# Editing a nanobody against mouse Tldc2

A surface that mixes arginines with acidic residues and exposed hydrophobic side chains poses an awkward chemical problem. A binder has to make up for the water it strips from the charged groups while also fitting the nonpolar surface between them. The site considered here, a stretch of helix and loop on mouse TLD domain-containing protein 2 (Tldc2), was of this kind. All structures and binding effects below are model predictions, and experiments might show something different.

Target sequence: MEDTLSGEEGEEEEEEEPAPAPAPQDPVEPQLTEASQVLGASEIKQLSLHLPPRVTGHPWSLVFCTSRDGFSLRRLYRQMEGHSGPVLLLLRDQDGQMFGAFSSSAIRLSKGFYGTGETFLFSFSPQLKVFKWTGHNSFFVKGDLDSLMMGSGSGQFGLWLDGDLYHGGSYPCATFNNEVLARREQFCIKELEAWVLS

Starting nanobody sequence: EVQLLESGGGEVQPGGSLRLSCAASGFTFDDYAISWYRQAPGKQREWVSTIYSGGSTNYAESVKGRFTISRDNAKNTLYLQMSSLRAEDTAVYYCATDEWDSSGEYFDYWGQGTLVTVKP

This is the structural model for those sequences.
């Protein structure tokens, strides 16, 4: 028959808060040496929260922009000389979409892929999405005279830019498991900026 | 040796027009993108327009609809037709091209510039 034990309860008020408090606040707005033509203050603040700790507090220095320096990948490589990185590439396309990449090191001509897993892609559609390294390969950045590629796998690039910095493409790739960064896989660049965060 | 020589600058009234020329020599003109830049006194140089080897063109927003870039490959000459000129178009105008060679060296070629003054 019969032996029943009721469970006792002891309810503790040790439950965690419904949402954790934000991490201790650094000044969350980075110092830019000049105004960006791609991102506004809100976007800059959102993106800065995803940057690796080693760049927190460093000013962003504009080293290349298409409206000043022209639509030329070769000139981008030239303006990158003497800089070790890290770099933010900020793009606005002709449809007004904002997207880009963080590179762990300077953008340069290379024979193969280089960089580290700190590298990521991002888009604002309209909410910020960050696509971090998956660990599936190490195809972070490759710089050719006539194209710049970031992220690869299965013959597709996460971000691809032509030598004129006018046409580009974005496909999901194994490196970042990203979504298409622009509205469509093919896009035309309205403005590109390269910022060094040292 | 690569040479780029601008001409056609001068003084003009607001709303006026000028045509700039850039005579090129010392390279295979047809194979290169060539651009116009400008620099107003005390300002950073800014990009104005590019014509690519395939003939497509691109313009800074501040000049779209007012300036037209063109090239004559038979004469190795780049042109900039400027119309509806404004005071803020006052600058020294440069033509420029560049390349990275197969050994990884960068070559940056600029003309000496031609002055455009839009009188108030």
């Amino acid at each position: 028959m019969e032996d029943t034990l009721s469970g006792e309860e002891g309810e503790e008020e040790e439950e965690e808060e419904p949402a954790p408090a934000p991490a201790p606040q650094d000044p969350v707005e980075p110092q830019l040496t000049e105004a960006s033509q791609v991102l506004g203050a809100s976007e800059i603040k959102q993106l800065s929260l995803h940057l690796p700790p080693r760049v927190t507090g460093h000013p962003w220095s504009l080293v290349f922009c298409t409206s000043r320096d022209g639509f030329s990948l070769r000139r981008l490589y030239r303006q990158m000389e003497g800089h070790s990185g890290p770099v933010l590439l900020l793009l606005r396309d002709q449809d007004g979409q904002m997207f880009g990449a963080f590179s762990s090191s300077a953008i340069r001509l290379s024979k193969g892929f280089y960089g580290t897993g700190e590298t990521f892609l991002f888009s604002f559609s309209p909410q910020l999405k960050v696509f971090k390294w998956t660990g599936h390969n190490s195809f972070f950045v490759k710089g050719d005279l006539d194209s710049l590629m970031m992220g690869s796998g299965s013959g597709q690039f996460g971000l691809w830019l032509d030598g004129d910095l006018y046409h580009g493409g974005s496909y999901p790739c194994a490196t970042f498991n990203n979504e298409v960064l622009a509205r469509r896989e093919q896009f035309c660049i309205k403005e590109l900026e390269a910022w060094v965060l040292s | 040796e690569v040479q780029l020589l601008e001409s056609g600058g001068g003084e003009v009234q607001p709303g006026g027009s000028l045509r700039l020329s850039c005579a090129a020599s010392g390279f295979t003109f047809d194979d290169y993108a060539i651009s116009w830049y400008r620099q107003a006194p005390g300002k950073q140089r800014e990009w104005v327009s590019t014509i690519y080897s395939g003939g497509s063109t691109n313009y800074a927003e501040s000049v779209k609809g007012r300036f037209t870039i063109s090239r004559d490959n038979a004469k190795n000459t780049l042109y900039l037709q400027m119309s509806s000129l404004r005071a803020e178009d006052t600058a020294v105008y440069y033509c420029a091209t560049d390349e990275w060679d197969s050994s990884g060296e960068y070559f940056d070629y600029w003309g000496q510039g031609t002055l455009v003054t839009v009188k108030p």

Residues were numbered sequentially along each chain, without an antibody numbering scheme. Each trial edited the best design so far, called the parent. The first parent was the starting nanobody, which could not be placed on the target with confidence.

## Trial 1: Asp30Ser/Asp98Glu/Tyr106Phe

Asp30Ser/Asp98Glu/Tyr106Phe was predicted to diminish binding. The edits removed a charge from the binding loop CDR1, and lengthened an acid and removed a ring hydroxyl in CDR3. Neither design had a reliable pose, so contacts could not explain the result.

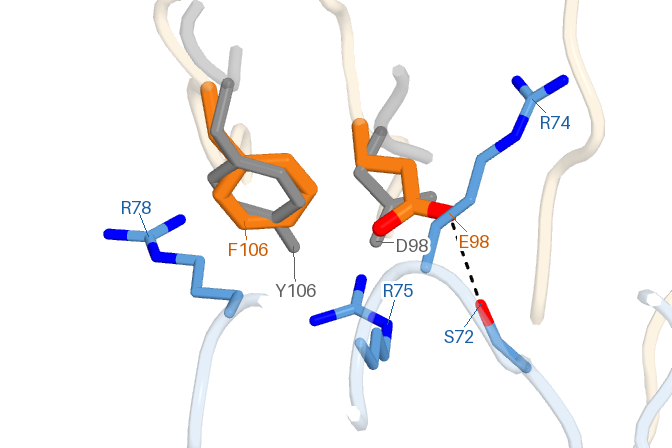
Tyr106Phe and Asp98Glu, with old side chains in gray, new ones in orange, and target Ser72, Arg74, Arg75 and Arg78 in blue. These views use one predicted model apiece and draw its polar contacts as dashes; the text goes by what most predictions agree on, which may be fewer bonds.

## Trial 2: Asn58Leu/Asp98Thr

Asn58Leu/Asp98Thr gave a poorer predicted binder than the parent. CDR2 gained a hydrophobic side chain and CDR3 lost a negative charge, but the nanobody's placement stayed too uncertain to interpret.

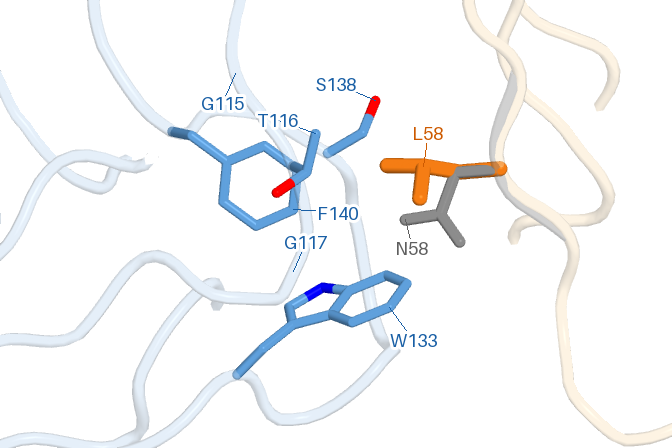
Asn58Leu with target Thr116, Trp133 and Phe140, the parent overlaid on the new pose.

## Trial 3: Glu99Val/Trp100Tyr/Glu105Thr

Predicted binding diminished with Glu99Val/Trp100Tyr/Glu105Thr. This stripped two acids from CDR3 and shrank one of its aromatic side chains, again without yielding a trustworthy interface.

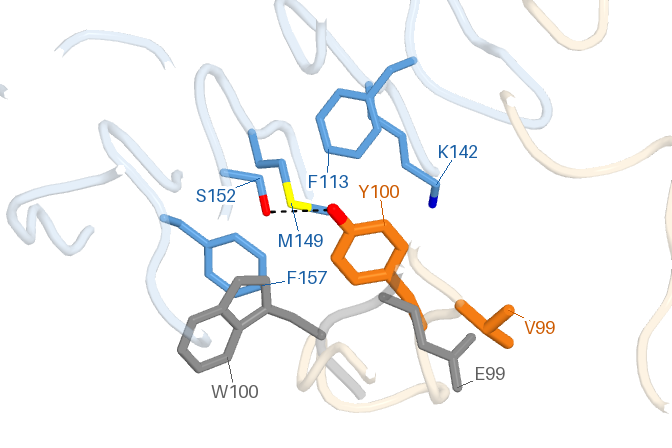
Trp100Tyr and Glu99Val with target Phe113, Lys142 and Phe157, the parent overlaid on the new pose.

## Trial 4: Thr97Arg/Glu99Val/Trp100Tyr

The Thr97Arg/Glu99Val/Trp100Tyr variant was also a poorer predicted binder, so the starting design remained the parent. Like the previous two trials, it made CDR3 less negative. That might suit an arginine-rich site badly, although no dependable pose supported the idea.

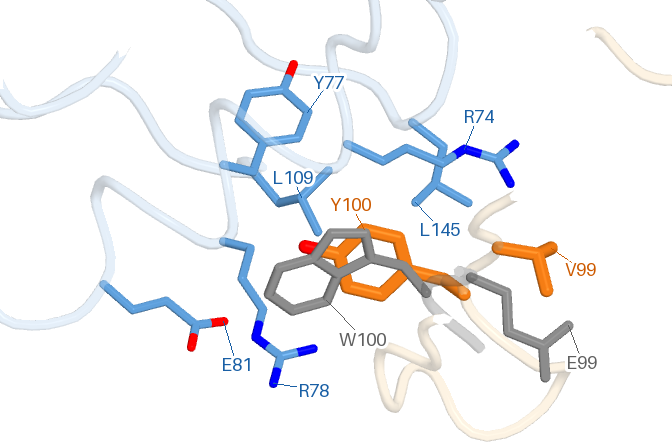
Trp100Tyr and Glu99Val with target Arg74, Tyr77, Arg78 and Leu109.

## Trial 5: Ala33Glu/Asp98Glu

Ala33Glu/Asp98Glu was predicted to boost binding greatly, and this design became the parent. A well-defined interface appeared for the first time. Binder Glu33 in CDR1 hydrogen-bonded to target Ser72, while binder Glu98 in CDR3 lay against target Arg74 and Arg75.

An alanine side chain cannot form a hydrogen bond, and glutamate reaches one methylene farther than aspartate. The edits therefore plausibly supplied a partner for the serine and brought negative charge closer to the arginines. Because they came together, neither could take the credit alone, and Asp98Glu had not been enough in the combination of trial 1.

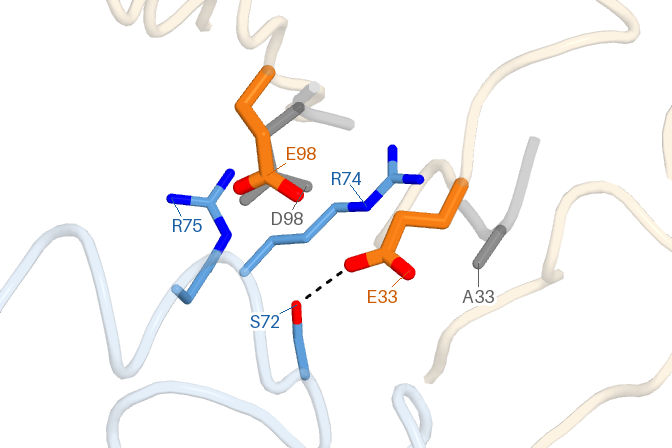
Asp98Glu and Ala33Glu with target Ser72, Arg74 and Arg75.

## Trial 6: Glu33Tyr/Trp100Pro/Tyr106Glu

Glu33Tyr/Trp100Pro/Tyr106Glu produced a far poorer predicted binder that could no longer be placed reliably. In the parent, binder Trp100 covered a patch formed by target Arg74, Tyr77, Arg78, Glu81, Leu109 and Leu145. Binder Tyr106 rested on target Arg78, and binder Glu33 held target Ser72.

Proline offers little of tryptophan's broad surface and also constrains the loop backbone. It was a likely contributor, but all three contacting residues had been replaced at once.

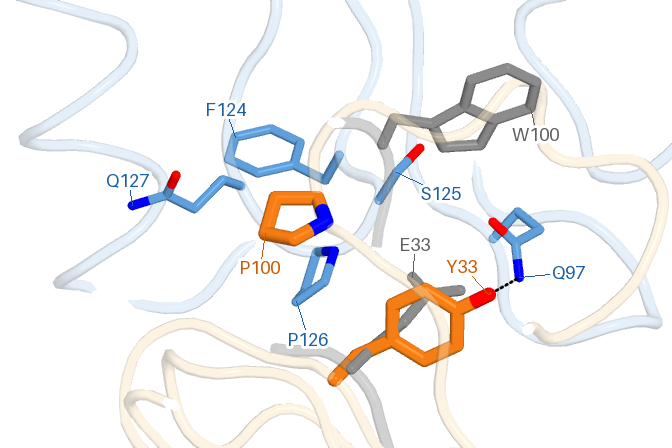
Trp100Pro and Glu33Tyr with target Gln97, Phe124 and Pro126, the parent overlaid on the new pose.

## Trial 7: Glu33Ala/Glu98Asp/Phe107Thr

Glu33Ala/Glu98Asp/Phe107Thr was predicted to diminish binding sharply, and the pose became uncertain. The first two edits undid trial 5, removing the glutamates that met target Ser72, Arg74 and Arg75. Binder Phe107 had no persistent target contact, so the double reversion seemed the likelier cause.

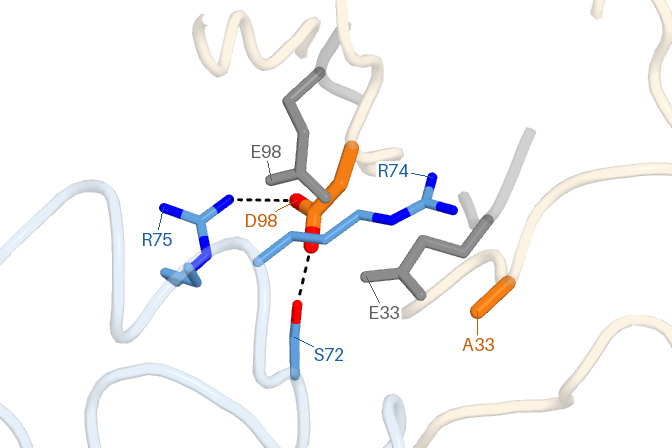
Glu98Asp and Glu33Ala with target Ser72, Arg74 and Arg75.

## Trial 8: Thr97Trp/Tyr106Asp

With Thr97Trp/Tyr106Asp, the nanobody was a slightly poorer predicted binder, and the parent was kept. Binder position 97 only grazed target Arg75 with either side chain. Binder Asp106 replaced the tyrosine's packing against target Arg78 with a salt bridge, but it also sat near the negative charge of target Glu81.

Binder Trp100 lost contact with both of those target residues. Repulsion and lost packing may together have outweighed the salt bridge and the gains elsewhere, which included binder Gln44 meeting target Arg68 and binder Arg45 pairing with target Asp69.

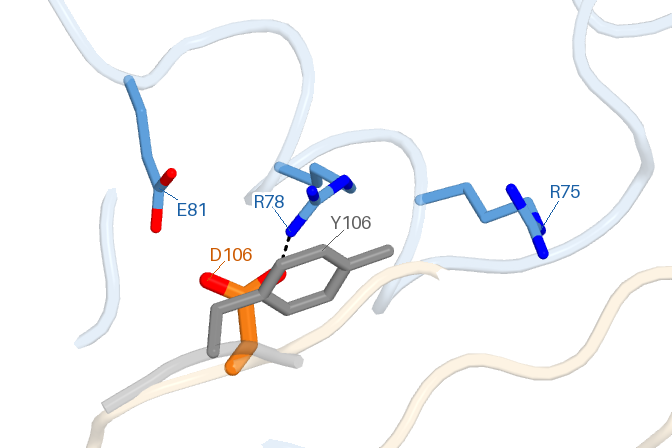
Tyr106Asp with target Arg75, Arg78 and Glu81.

## Trial 9: Asp30Ser/Trp100Tyr/Tyr106Phe/Phe107Thr

Asp30Ser/Trp100Tyr/Tyr106Phe/Phe107Thr made a better predicted binder, and all four edits were carried forward. Two CDR3 rings traded roles. Binder Tyr100 kept only target Leu109 and Leu145, while binder Phe106 spread over the whole patch that Trp100 had covered. Binder Ser30 and Thr107, like their predecessors, made no lasting contact.

Binder Asp108 also gained a salt bridge to target Arg78. On the other hand, binder Glu105 came near the like-charged target Glu81, and binder Trp47 lost a backbone hydrogen bond to target Ser67. Phenylalanine, with no hydroxyl to bury, may have fitted well among the leucines and the arginines' nonpolar stems, though no single edit was isolated. Three of these edits had appeared in earlier losing variants, suggesting that their value depended on context.

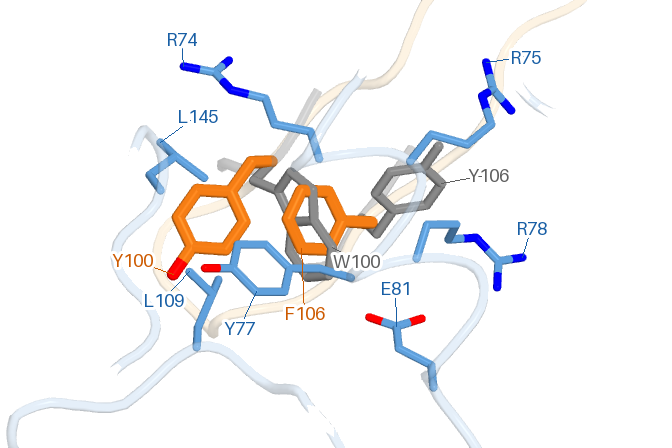
Tyr106Phe and Trp100Tyr with target Arg74, Tyr77, Arg78, Glu81, Leu109 and Leu145.

## Trial 10: Thr97Val/Glu105Lys

Thr97Val/Glu105Lys left predicted binding essentially unchanged and was not adopted. Binder Lys105 removed the like-charge pairing with target Glu81 but only brushed that residue, and position 97 still made no consistent contact. Target Arg75 gained packing from binder Tyr37 and Trp110 while losing its salt bridge to binder Asp108. These changes may have cancelled out.

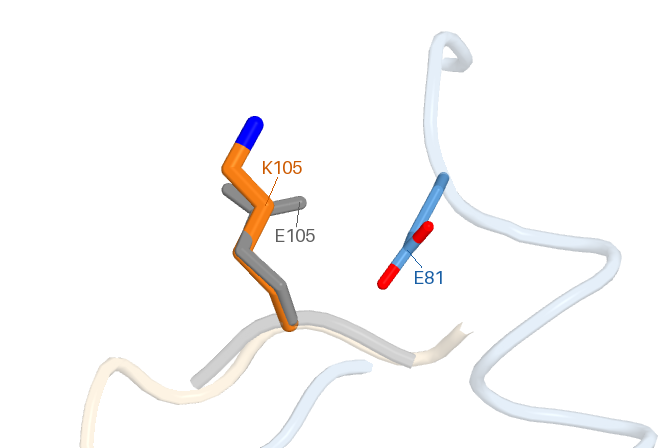
Glu105Lys with target Glu81.

## Trial 11: Glu105Lys/Phe106Trp

Glu105Lys/Phe106Trp was predicted to boost binding slightly and became the parent. Binder Lys105 again replaced a like-charge approach to target Glu81 with a glancing contact. Binder Trp106 covered the same patch as phenylalanine except for target Leu109, and added a backbone hydrogen bond to target Glu81.

Since the lysine had brought no net gain alongside Thr97Val, the larger ring seemed the more probable source of this small improvement, although it was never tested alone.

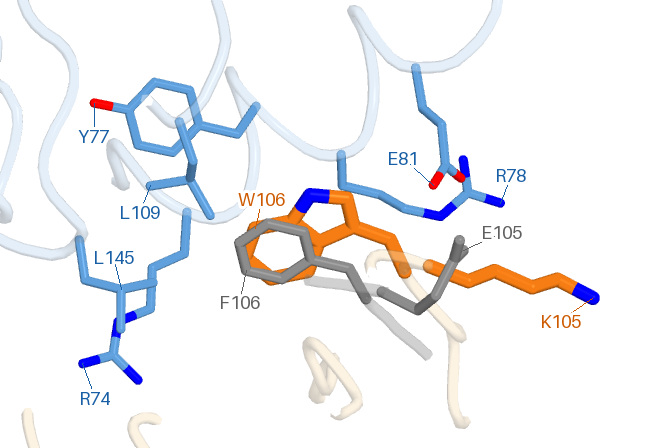
Phe106Trp and Glu105Lys with target Arg74, Tyr77, Arg78, Glu81 and Leu145.

## Trial 12: Tyr52Asp/Glu98Tyr/Trp106Asp

The Tyr52Asp/Glu98Tyr/Trp106Asp design was a much poorer predicted binder and had no credible pose. In the parent, binder Tyr52 in CDR2 lay against target Asp164 and hydrogen-bonded to the backbone of target Phe71 and Asp164. Binder Glu98 formed a salt bridge with target Arg75, and binder Trp106 covered the patch around target Tyr77.

Short aspartates could hardly replace those rings and might have been repelled by target Asp164 and Glu81, while tyrosine at 98 could not form a salt bridge. Any of these changes could have contributed.

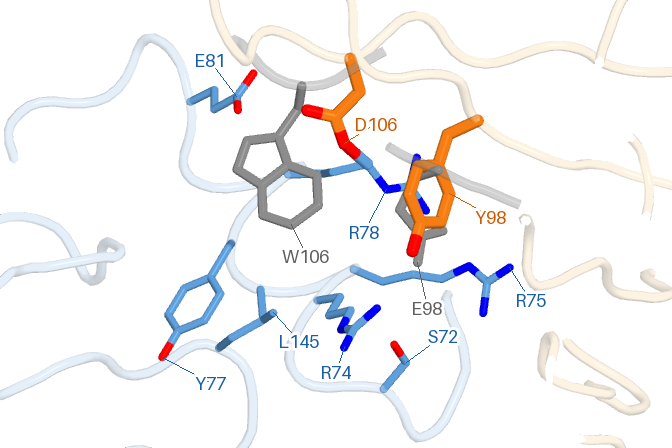
Trp106Asp and Glu98Tyr with target Arg74, Arg75, Tyr77, Arg78 and Glu81.

## Trial 13: Glu98Gln/Trp106Asn

Predicted binding diminished steeply with Glu98Gln/Trp106Asn, and the placement again became unreliable. Glutamine kept glutamate's length but lacked the charge that paired with target Arg75, and asparagine offered little of tryptophan's packing surface. Binder Tyr52 was retained this time, so the two CDR3 edits together were enough to disrupt the modelled interface.

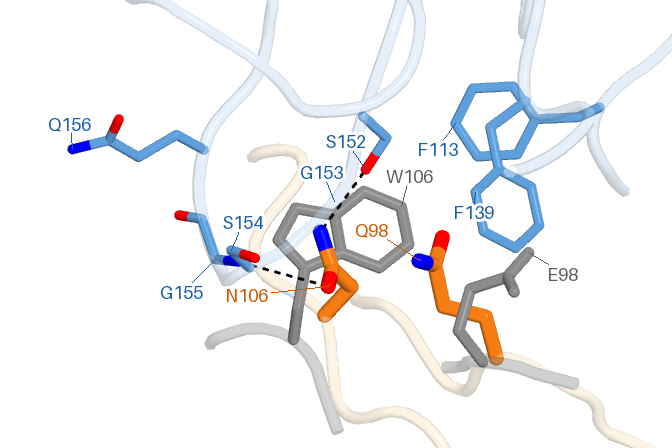
Trp106Asn and Glu98Gln with target Phe113, Phe139 and Gln156, the parent overlaid on the new pose.

## Trial 14: Ser35His/Glu98Asp/Lys105Thr

Ser35His/Glu98Asp/Lys105Thr made no appreciable difference to predicted binding, so the parent stood. Binder Asp98 preserved the salt bridge to target Arg75, and binder Thr105 skimmed target Glu81 as lysine had. Binder His35 reached target Arg75, where serine had made no stable contact. Binder Tyr37 gained a hydrogen bond to that arginine, while binder Tyr52 lost its bond to target Asp164.

The shorter acid at 98 was thus tolerated here. This hinted that losing Glu33 had mattered in trial 7, although His35 or other differences might have compensated in this design.

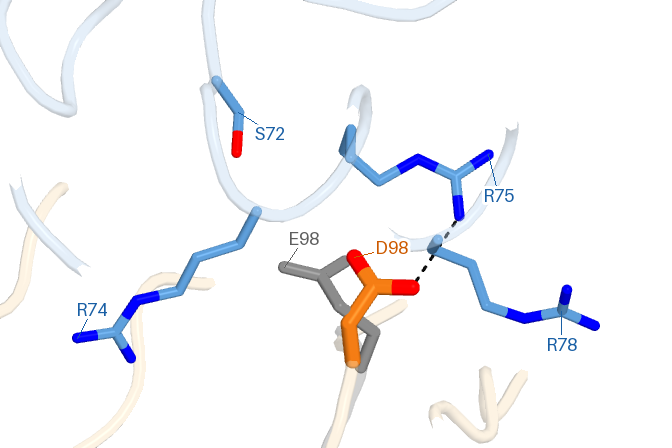
Glu98Asp with target Ser72, Arg74, Arg75 and Arg78.

## The final design

The best design came from trial 11 and was a far better predicted binder than the start, with a confidently modelled interface. It carried Asp30Ser/Ala33Glu/Asp98Glu/Trp100Tyr/Glu105Lys/Tyr106Trp/Phe107Thr.

Final sequence: EVQLLESGGGEVQPGGSLRLSCAASGFTFSDYEISWYRQAPGKQREWVSTIYSGGSTNYAESVKGRFTISRDNAKNTLYLQMSSLRAEDTAVYYCATEEYDSSGKWTDYWGQGTLVTVKP

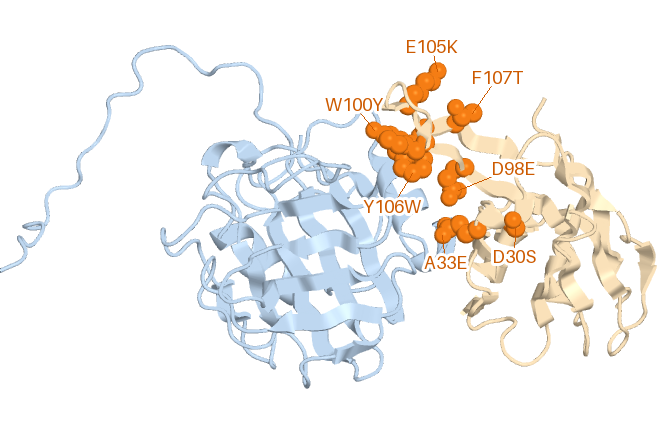
The final complex, with the target in pale blue, the binder in pale orange and side chains that differ from the start as orange spheres.

## What the predictions favored

The predictions favored well-placed acids on the binder: Glu33 for target Ser72, an acid at 98 for target Arg75, and Asp108 for target Arg75 and Arg78. They also favored a large aromatic side chain at binder position 106, tryptophan or phenylalanine, covering target Arg74, Tyr77, Arg78 and Leu145, with binder Tyr100 against target Leu109.

Several unedited binder residues completed the interface. Tyr52 bonded to the backbone of target Phe71 and Asp164, and framework residues Tyr37, Gln44 and Trp47 held the target stretch from Arg68 to Phe71. The framework contacts were never tested by an edit.

The combinations to avoid were those that removed an acid at 33 or 98 while also replacing aromatic residues with small or polar ones. Extra negative charge was not automatically favored, since an acid at binder position 105 or 106 could end up beside target Glu81. Binder positions 30, 97 and 107 offered little direct contact.